# Binder design against the SUMO-conjugating enzyme UBC9

Target, UBC9: MSGIALSRLAQERKAWRKDHPFGFVAVPTKNPDGTMNLMNWECAIPGKKGTPWEGGLFKLRMLFKDDYPSSPPKCKFEPPLFHPNVYPSGTVCLSILEEDKDWRPAITIKQILLGIQELLNEPNIQDPAQAEAYTIYCRGQSQASASCPALCSVSLGACVDGRR

Starting minibinder: MERAYEIIRERGYPGSEEAIEKLKLAAKLLSEEDQEKLTLYVELLGEEKFGEFIDFLLQGRSTENIVTFIKLEVRNFSDEGPKDYFQ

Backbone model:
Amino acid sequence: MSGIALSRLAQERKAWRKDHPFGFVAVPTKNPDGTMNLMNWECAIPGKKGTPWEGGLFKLRMLFKDDYPSSPPKCKFEPPLFHPNVYPSGTVCLSILEEDKDWRPAITIKQILLGIQELLNEPNIQDPAQAEAYTIYCRGQSQASASCPALCSVSLGACVDGRR
Amino acid sequence: MERAYEIIRERGYPGSEEAIEKLKLAAKLLSEEDQEKLTLYVELLGEEKFGEFIDFLLQGRSTENIVTFIKLEVRNFSDEGPKDYFQ
Repeated sequence: MSGIALSRLAQERKAWRKDHPFGFVAVPTKNPDGTMNLMNWECAIPGKKGTPWEGGLFKLRMLFKDDYPSSPPKCKFEPPLFHPNVYPSGTVCLSILEEDKDWRPAITIKQILLGIQELLNEPNIQDPAQAEAYTIYCRGQSQASASCPALCSVSLGACVDGRR
Repeated sequence: MERAYEIIRERGYPGSEEAIEKLKLAAKLLSEEDQEKLTLYVELLGEEKFGEFIDFLLQGRSTENIVTFIKLEVRNFSDEGPKDYFQ
């Protein structure tokens, strides 16, 4: 167990407890003996106000490796979220969560959660992780006129568990 | 939980009565321990975050989602000393 990972995660927890975007939750799990497990966090992301996701609260788990912050956490929606950039397992496909793409050690848990919230409403059609949700999103996008660009998000949102 | 509702009324944020009704529904699904933690959370919540709390309750969330938020937030709040949380 790397002392660097635990030290960084302790800093992240202190910062999160002091100040975080309201509605977002990020809390370490507990080991069977009741002690804190900094390598496994229970998180929740509110749907962004003014979008079809508003009112939702989407639970996900962050799993950190011993070499964190050199490697990103694995972020998994539990239950799996029906979304073009979420694998059927629930794992989020996002470039800042890929060590070989845009992950940087300075990226914080707050930045990750805000990025995932934005991804919900702005799917990356260049990196589909799930064929069925991708197909539905693309159909809604092709049906959307210039006067109704939100139809794509509404179509996907109507399929998502935890939406209204 | 009556103390939490009193605080919400006293602060007078728009939508407070509707927010109290949503909290009453959530409280039916919370343990007595979680209700006590939520009351302390509301007591210690600063004015800036208080408005955000009320708005969160009024954003069309199901009772289940409000309960989920509360259970997780009070753990984050209470596990290492509630007063340190709002420093």

All structures and binding effects here are model predictions, and experiments might show something different.

## 1. Y85->Q

Binder Y85, in the C-terminal loop, rests against target R17. For binding to the target, Y85->Q is predicted to be harmful.

Glutamine finds no lasting contact, and binder N76 and E80 also lose interactions. The aromatic ring probably steadies the loop by lying along the arginine. The starting design remains the running best.

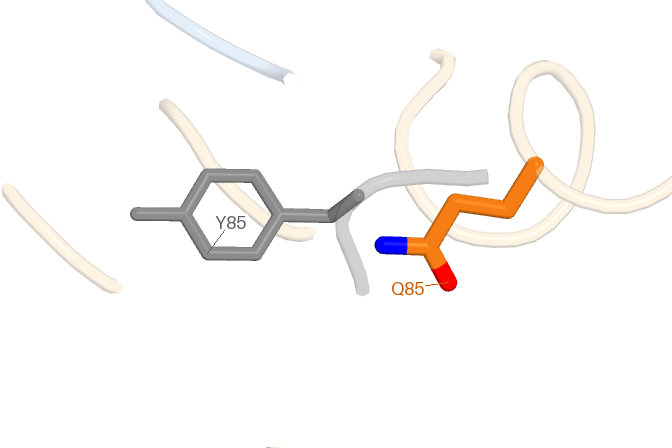
Y85->Q with the old binder laid onto the new pose, the old side chain gray and the new one orange; target residues, blue in other close-ups, are too distant to draw. Dashes in these pictures mark polar contacts in a single prediction; the text goes by what most predictions agree on, which may be fewer bonds.

## 2. E80->K

In the same loop, binder E80 forms salt bridges with target R13 and R17 and touches target M36. On the matter of E80->K, predicted binding suffers.

The mutant cannot be placed reliably on the target, so its contacts are unknown. The nearby arginines would plausibly repel a lysine.

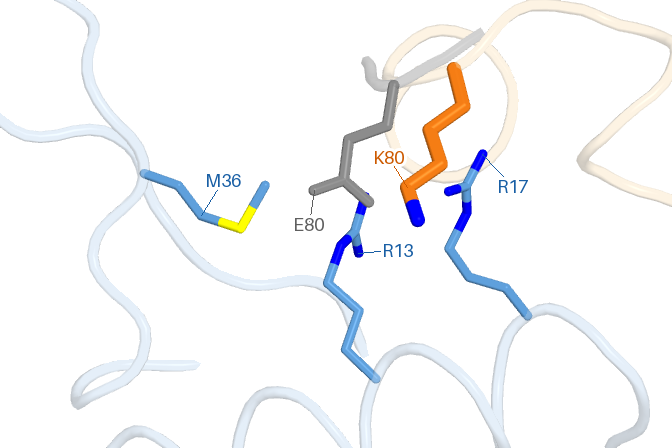
E80->K beside target R13, R17 and M36.

## 3. Q35->R + E80->G

Binder Q35, in helix 3, has no stable target contact, while E80 pairs with target R13 and R17. The effect of these edits on modelled binding, judged against the running best, is a large improvement. Both are carried forward.

Binder R35 makes no stable contact either. Position 80 gives up its salt bridges, but the G80 backbone hydrogen-bonds to target R17, and the binder D79 backbone to target R13 and R17. Binder F86 settles on target H20, which loses its hydrogen bond with binder E73. Glycine's flexibility may let the loop offer its backbone to the arginines, though neither edit is tested alone.

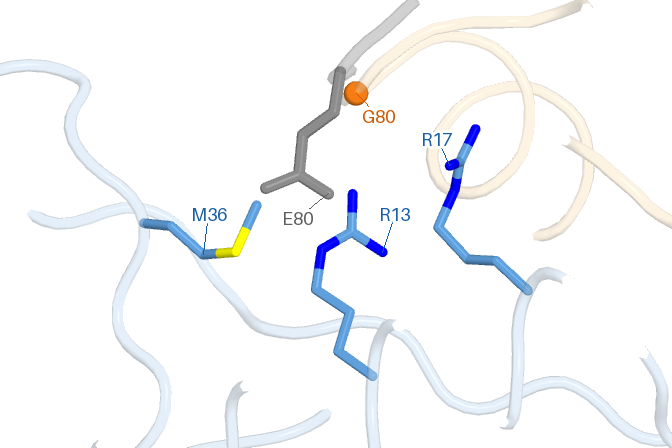
E80->G beside target R13, R17 and M36.

## 4. E73->F

Binder E73, in helix 5, only grazes target H20, F24 and V25. For binding to the target, E73->F is predicted to be very harmful.

No dependable arrangement of the complex emerges, so contacts cannot explain the drop. There may be too little room for a rigid ring.

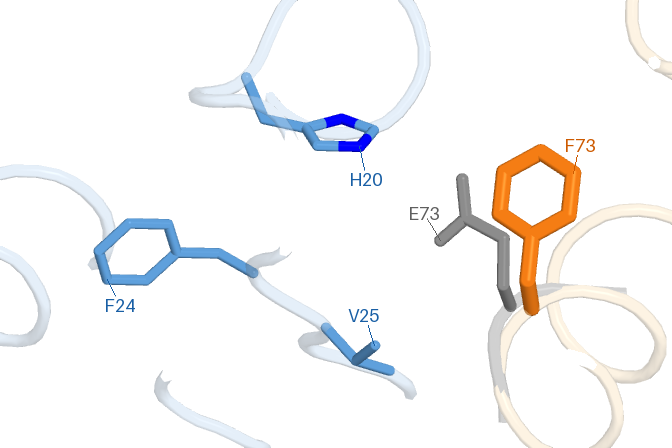
E73->F near target H20, F24 and V25.

## 5. N76->A

Binder N76, in helix 5, hydrogen-bonds to target R13 and the target A26 backbone, and lies against target V27. With N76->A, predicted binding improves, and this mutant becomes the running best.

Alanine keeps the V27 contact and a backbone hydrogen bond to target R17. The side-chain hydrogen bonds disappear, as do contacts made by binder K49, R75 and G80, so the contacts do not explain the gain. Alanine may help by favoring the helix and being easier to bury than an amide.

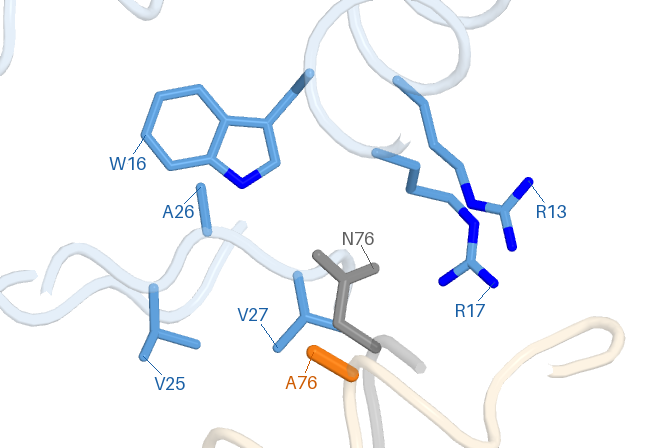
N76->A among target R13, R17, A26 and V27.

## 6. G60->M

Binder G60, in the loop between helices 4 and 5, just reaches target G55. Judged against the running best, the computed effect of G60->M on binding is an improvement, and the edit is kept.

Methionine packs against target G55. Neighboring binder R61 trades a hydrogen bond to the target backbone at G56 for bonds at E54 and G55. The added side chain probably covers the exposed glycine and helps seat the two loops together.

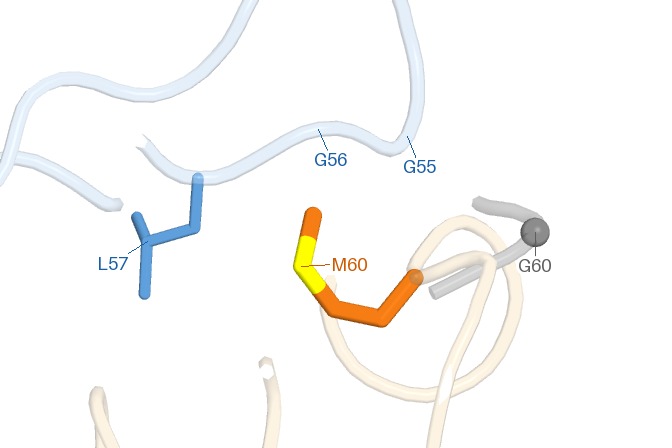
G60->M by target G55, G56 and L57, with the old binder laid onto the new pose.

## 7. D84->Y

Binder D84, in the C-terminal loop, forms a salt bridge with target R17. For binding to the target, D84->Y is predicted to be very harmful.

Tyrosine only brushes R17, and binder F86 comes away from target H20 and F22. Replacing a small acid with a larger, neutral side chain likely disturbs the loop as well as removing the charge pair.

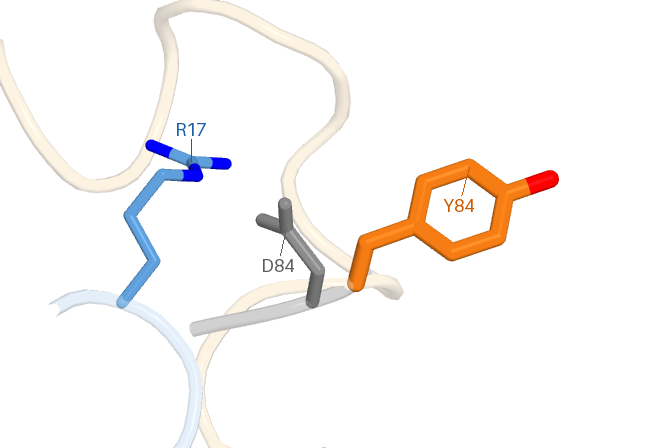
D84->Y next to target R17.

## 8. R61->M

Binder loop residue R61 hydrogen-bonds to the target backbone at P52, E54 and G55. On the matter of R61->M, modelled binding suffers badly.

Methionine retains the packing and backbone bond at G55 but loses the bonds to P52 and E54. Binder Q59 now touches target E54, while binder F86 leaves target H20 and F22. This target loop seems to need side-chain hydrogen-bond donors, which methionine lacks.

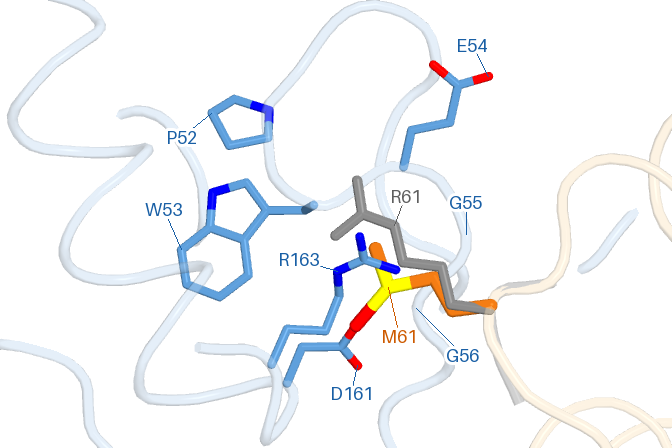
R61->M alongside target P52, W53, E54, G55 and G56.

## 9. N65->L + Y85->E

Binder N65, in helix 5, hydrogen-bonds to the target G55 backbone and touches target L57; binder Y85 lies on target R17 and H20. The effect of the pair on predicted binding, judged against the running best, is a large reduction.

Leucine contacts target G56 and V160 instead, and glutamate finds no steady partner. Binder D79, G81 and D84 lose bonds to target R13 or R17. Losing the ring may unsettle the loop, as in mutant 1, but the two edits' shares cannot be separated.

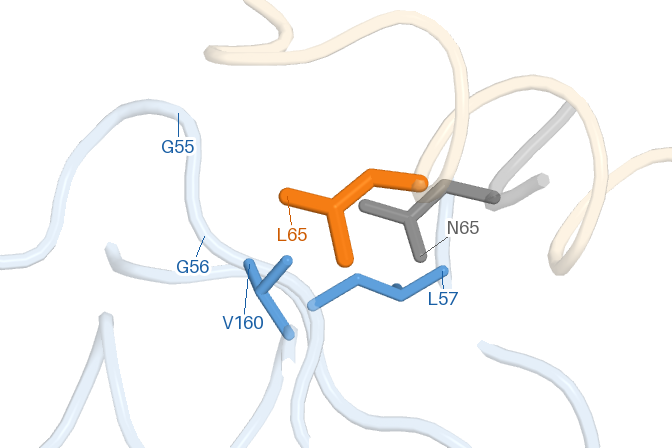
N65->L with target G55, G56, L57 and V160.

## 10. Q87->K

Q87, the binder's last residue, skims target K18. For binding to the target, Q87->K is predicted to be inconsequential, and it is not kept.

Lysine stays just as peripheral, which probably explains the tolerance. Binder R75 gains contact with target V27 and binder D84 loses its salt bridge, suggesting that losing this bridge is not always costly.

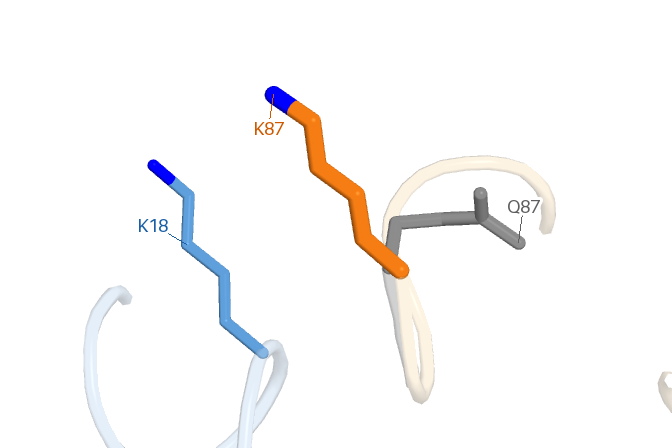
Q87->K near target K18.

## 11. F69->Y + D84->Q

Binder F69, in helix 5, sits on target F22, G23 and V25, and binder D84 pairs with target R17. With these edits, computed binding suffers heavily.

Tyrosine covers the same residues, but glutamine holds no contact. Binder D79 loses its bonds to target R13 and K30, and binder G81 its bond to target R17. These losses suggest a disturbed C-terminal loop, although burying the tyrosine hydroxyl could also be costly; neither edit is isolated.

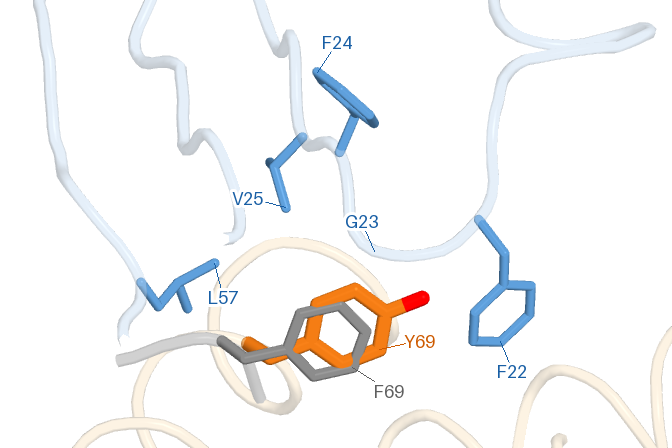
F69->Y with target F22, G23, V25 and L57.

## 12. D84->F

Binder D84, the loop's salt-bridge partner for target R17, changes alone here. The predicted effect of D84->F on binding, judged against the running best, is a large reduction.

Phenylalanine hardly reaches target R17 and K18. Binder F86 again leaves target H20 and F22, and binder D79 loses its backbone bond to target R13. Every larger, neutral replacement at 84 comes with losses elsewhere in the loop, so aspartate probably supports the loop's shape.

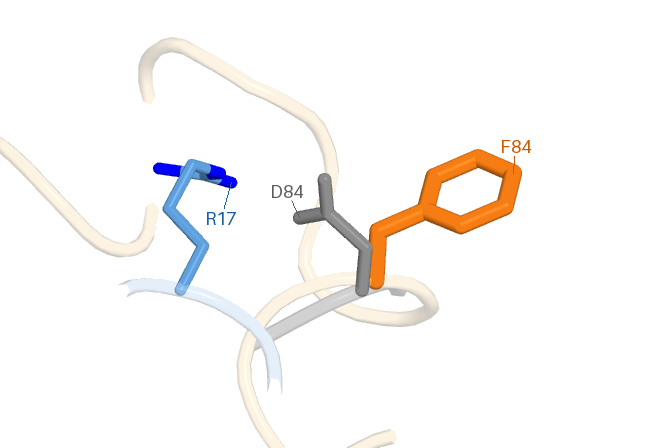
D84->F next to target R17.

## 13. F53->L

Binder F53, in helix 4, presses against target F22. For binding to the target, F53->L is expected to make little difference, and the running best keeps F53.

Leucine makes the same contact, so a sizeable hydrophobic side chain appears sufficient, aromatic or not.

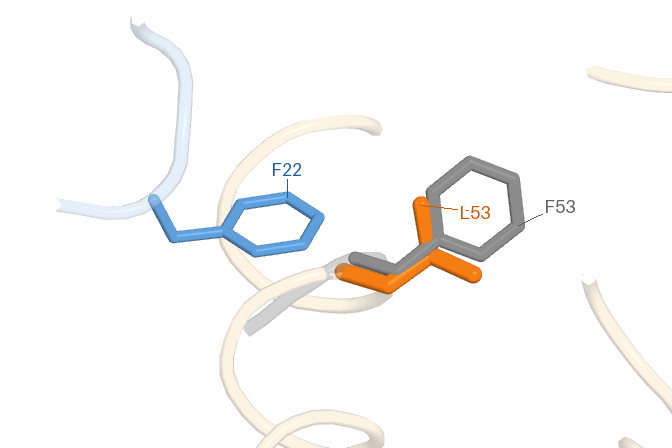
F53->L beside target F22.

## 14. K49->I + E73->I

Binder K49, in helix 4, lightly touches target H20 and F22, as binder E73 does target F24 and V25. On the matter of this pair, predicted binding suffers.

Binder I49 has no lasting contact, and I73 only grazes V25. Binder Y85 gains a hydrogen bond to target H20, but F86 lifts off target H20 and F22. The isoleucines seem to remove polar groups without adding useful packing, and either could be responsible.

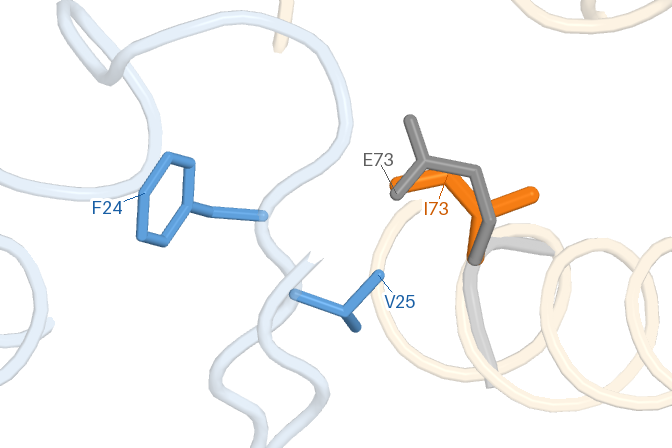
E73->I near target F24 and V25.

## 15. F86->Y

Binder loop residue F86 lies on target H20 and F22 and bonds backbone to backbone with target R17. The effect of F86->Y on modelled binding, judged against the running best, is about neutral, so F86 stays.

Tyrosine preserves these contacts and adds a hydrogen bond to H20, while binder R75 reaches target V27. The ring probably does the work, with the new bond merely replacing one to water.

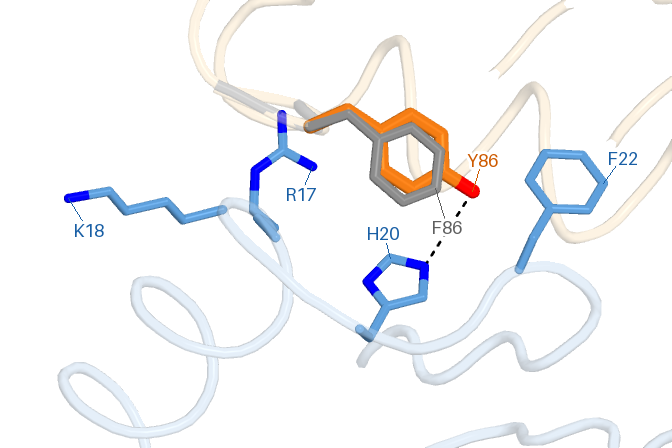
F86->Y among target R17, K18, H20 and F22.

## 16. A76->N

Binder A76, in helix 5, touches target V27 and hydrogen-bonds through its backbone to target R17. For binding to the target, restoring asparagine is predicted to be harmful.

The hydrogen bond to the target A26 backbone returns, and binder L72 and R75 meet target V27, but binder D84 loses its salt bridge. As in mutant 5, a small, helix-favoring residue seems worth more here than extra polar contacts.

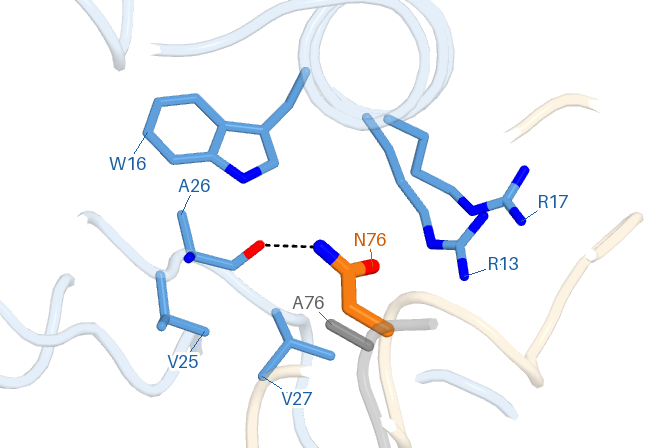
A76->N among target R13, R17, A26 and V27.

## The overall best design

The best design is mutant 6, which carries Q35->R + G60->M + N76->A + E80->G. It is predicted to bind far better than the start, and its interface is modelled with confidence.

Final sequence: MERAYEIIRERGYPGSEEAIEKLKLAAKLLSEEDREKLTLYVELLGEEKFGEFIDFLLQMRSTENIVTFIKLEVRAFSDGGPKDYFQ

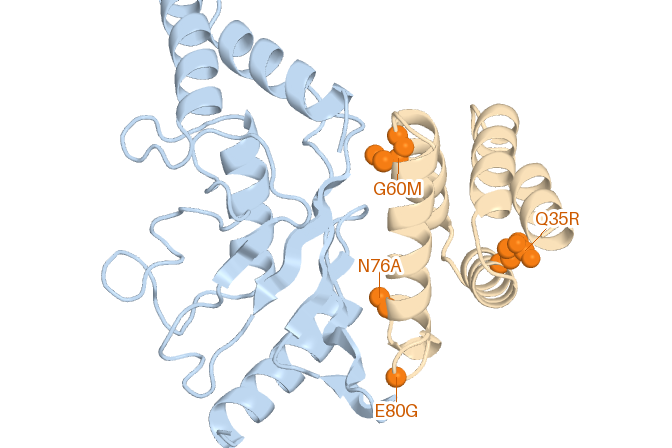
The final complex, with the target pale blue, the binder pale orange and side chains that differ from the start as orange spheres.

## What UBC9 wants from a binder

The predictions favor hydrophobic cover over target F22, G23 and V25, supplied by binder F53, F56, F69 and L72; leucine serves about equally at 53. Nearby, they prefer alanine to asparagine at binder position 76, against target V27.

Along the target loop from P52 to G55, they favor methionine over glycine at binder position 60 and a hydrogen-bond donor, arginine, at 61. Binder N65 also bonds to this backbone, though its contribution is not isolated.

Around target R13, R17 and H20, they favor a binder loop that offers backbone hydrogen bonds, with aspartate at 84 and aromatic rings at 85 and 86. Glycine at 80 fits this picture but is tested only alongside Q35->R. Salt bridges from binder R75 to target E42 and from binder D79 to target K30 are present but never edited.

The predictions argue against lysine at binder position 80, large rings at 73 or 84, isoleucines at 49 and 73 together, and removing the donors at 61 or the ring at 85.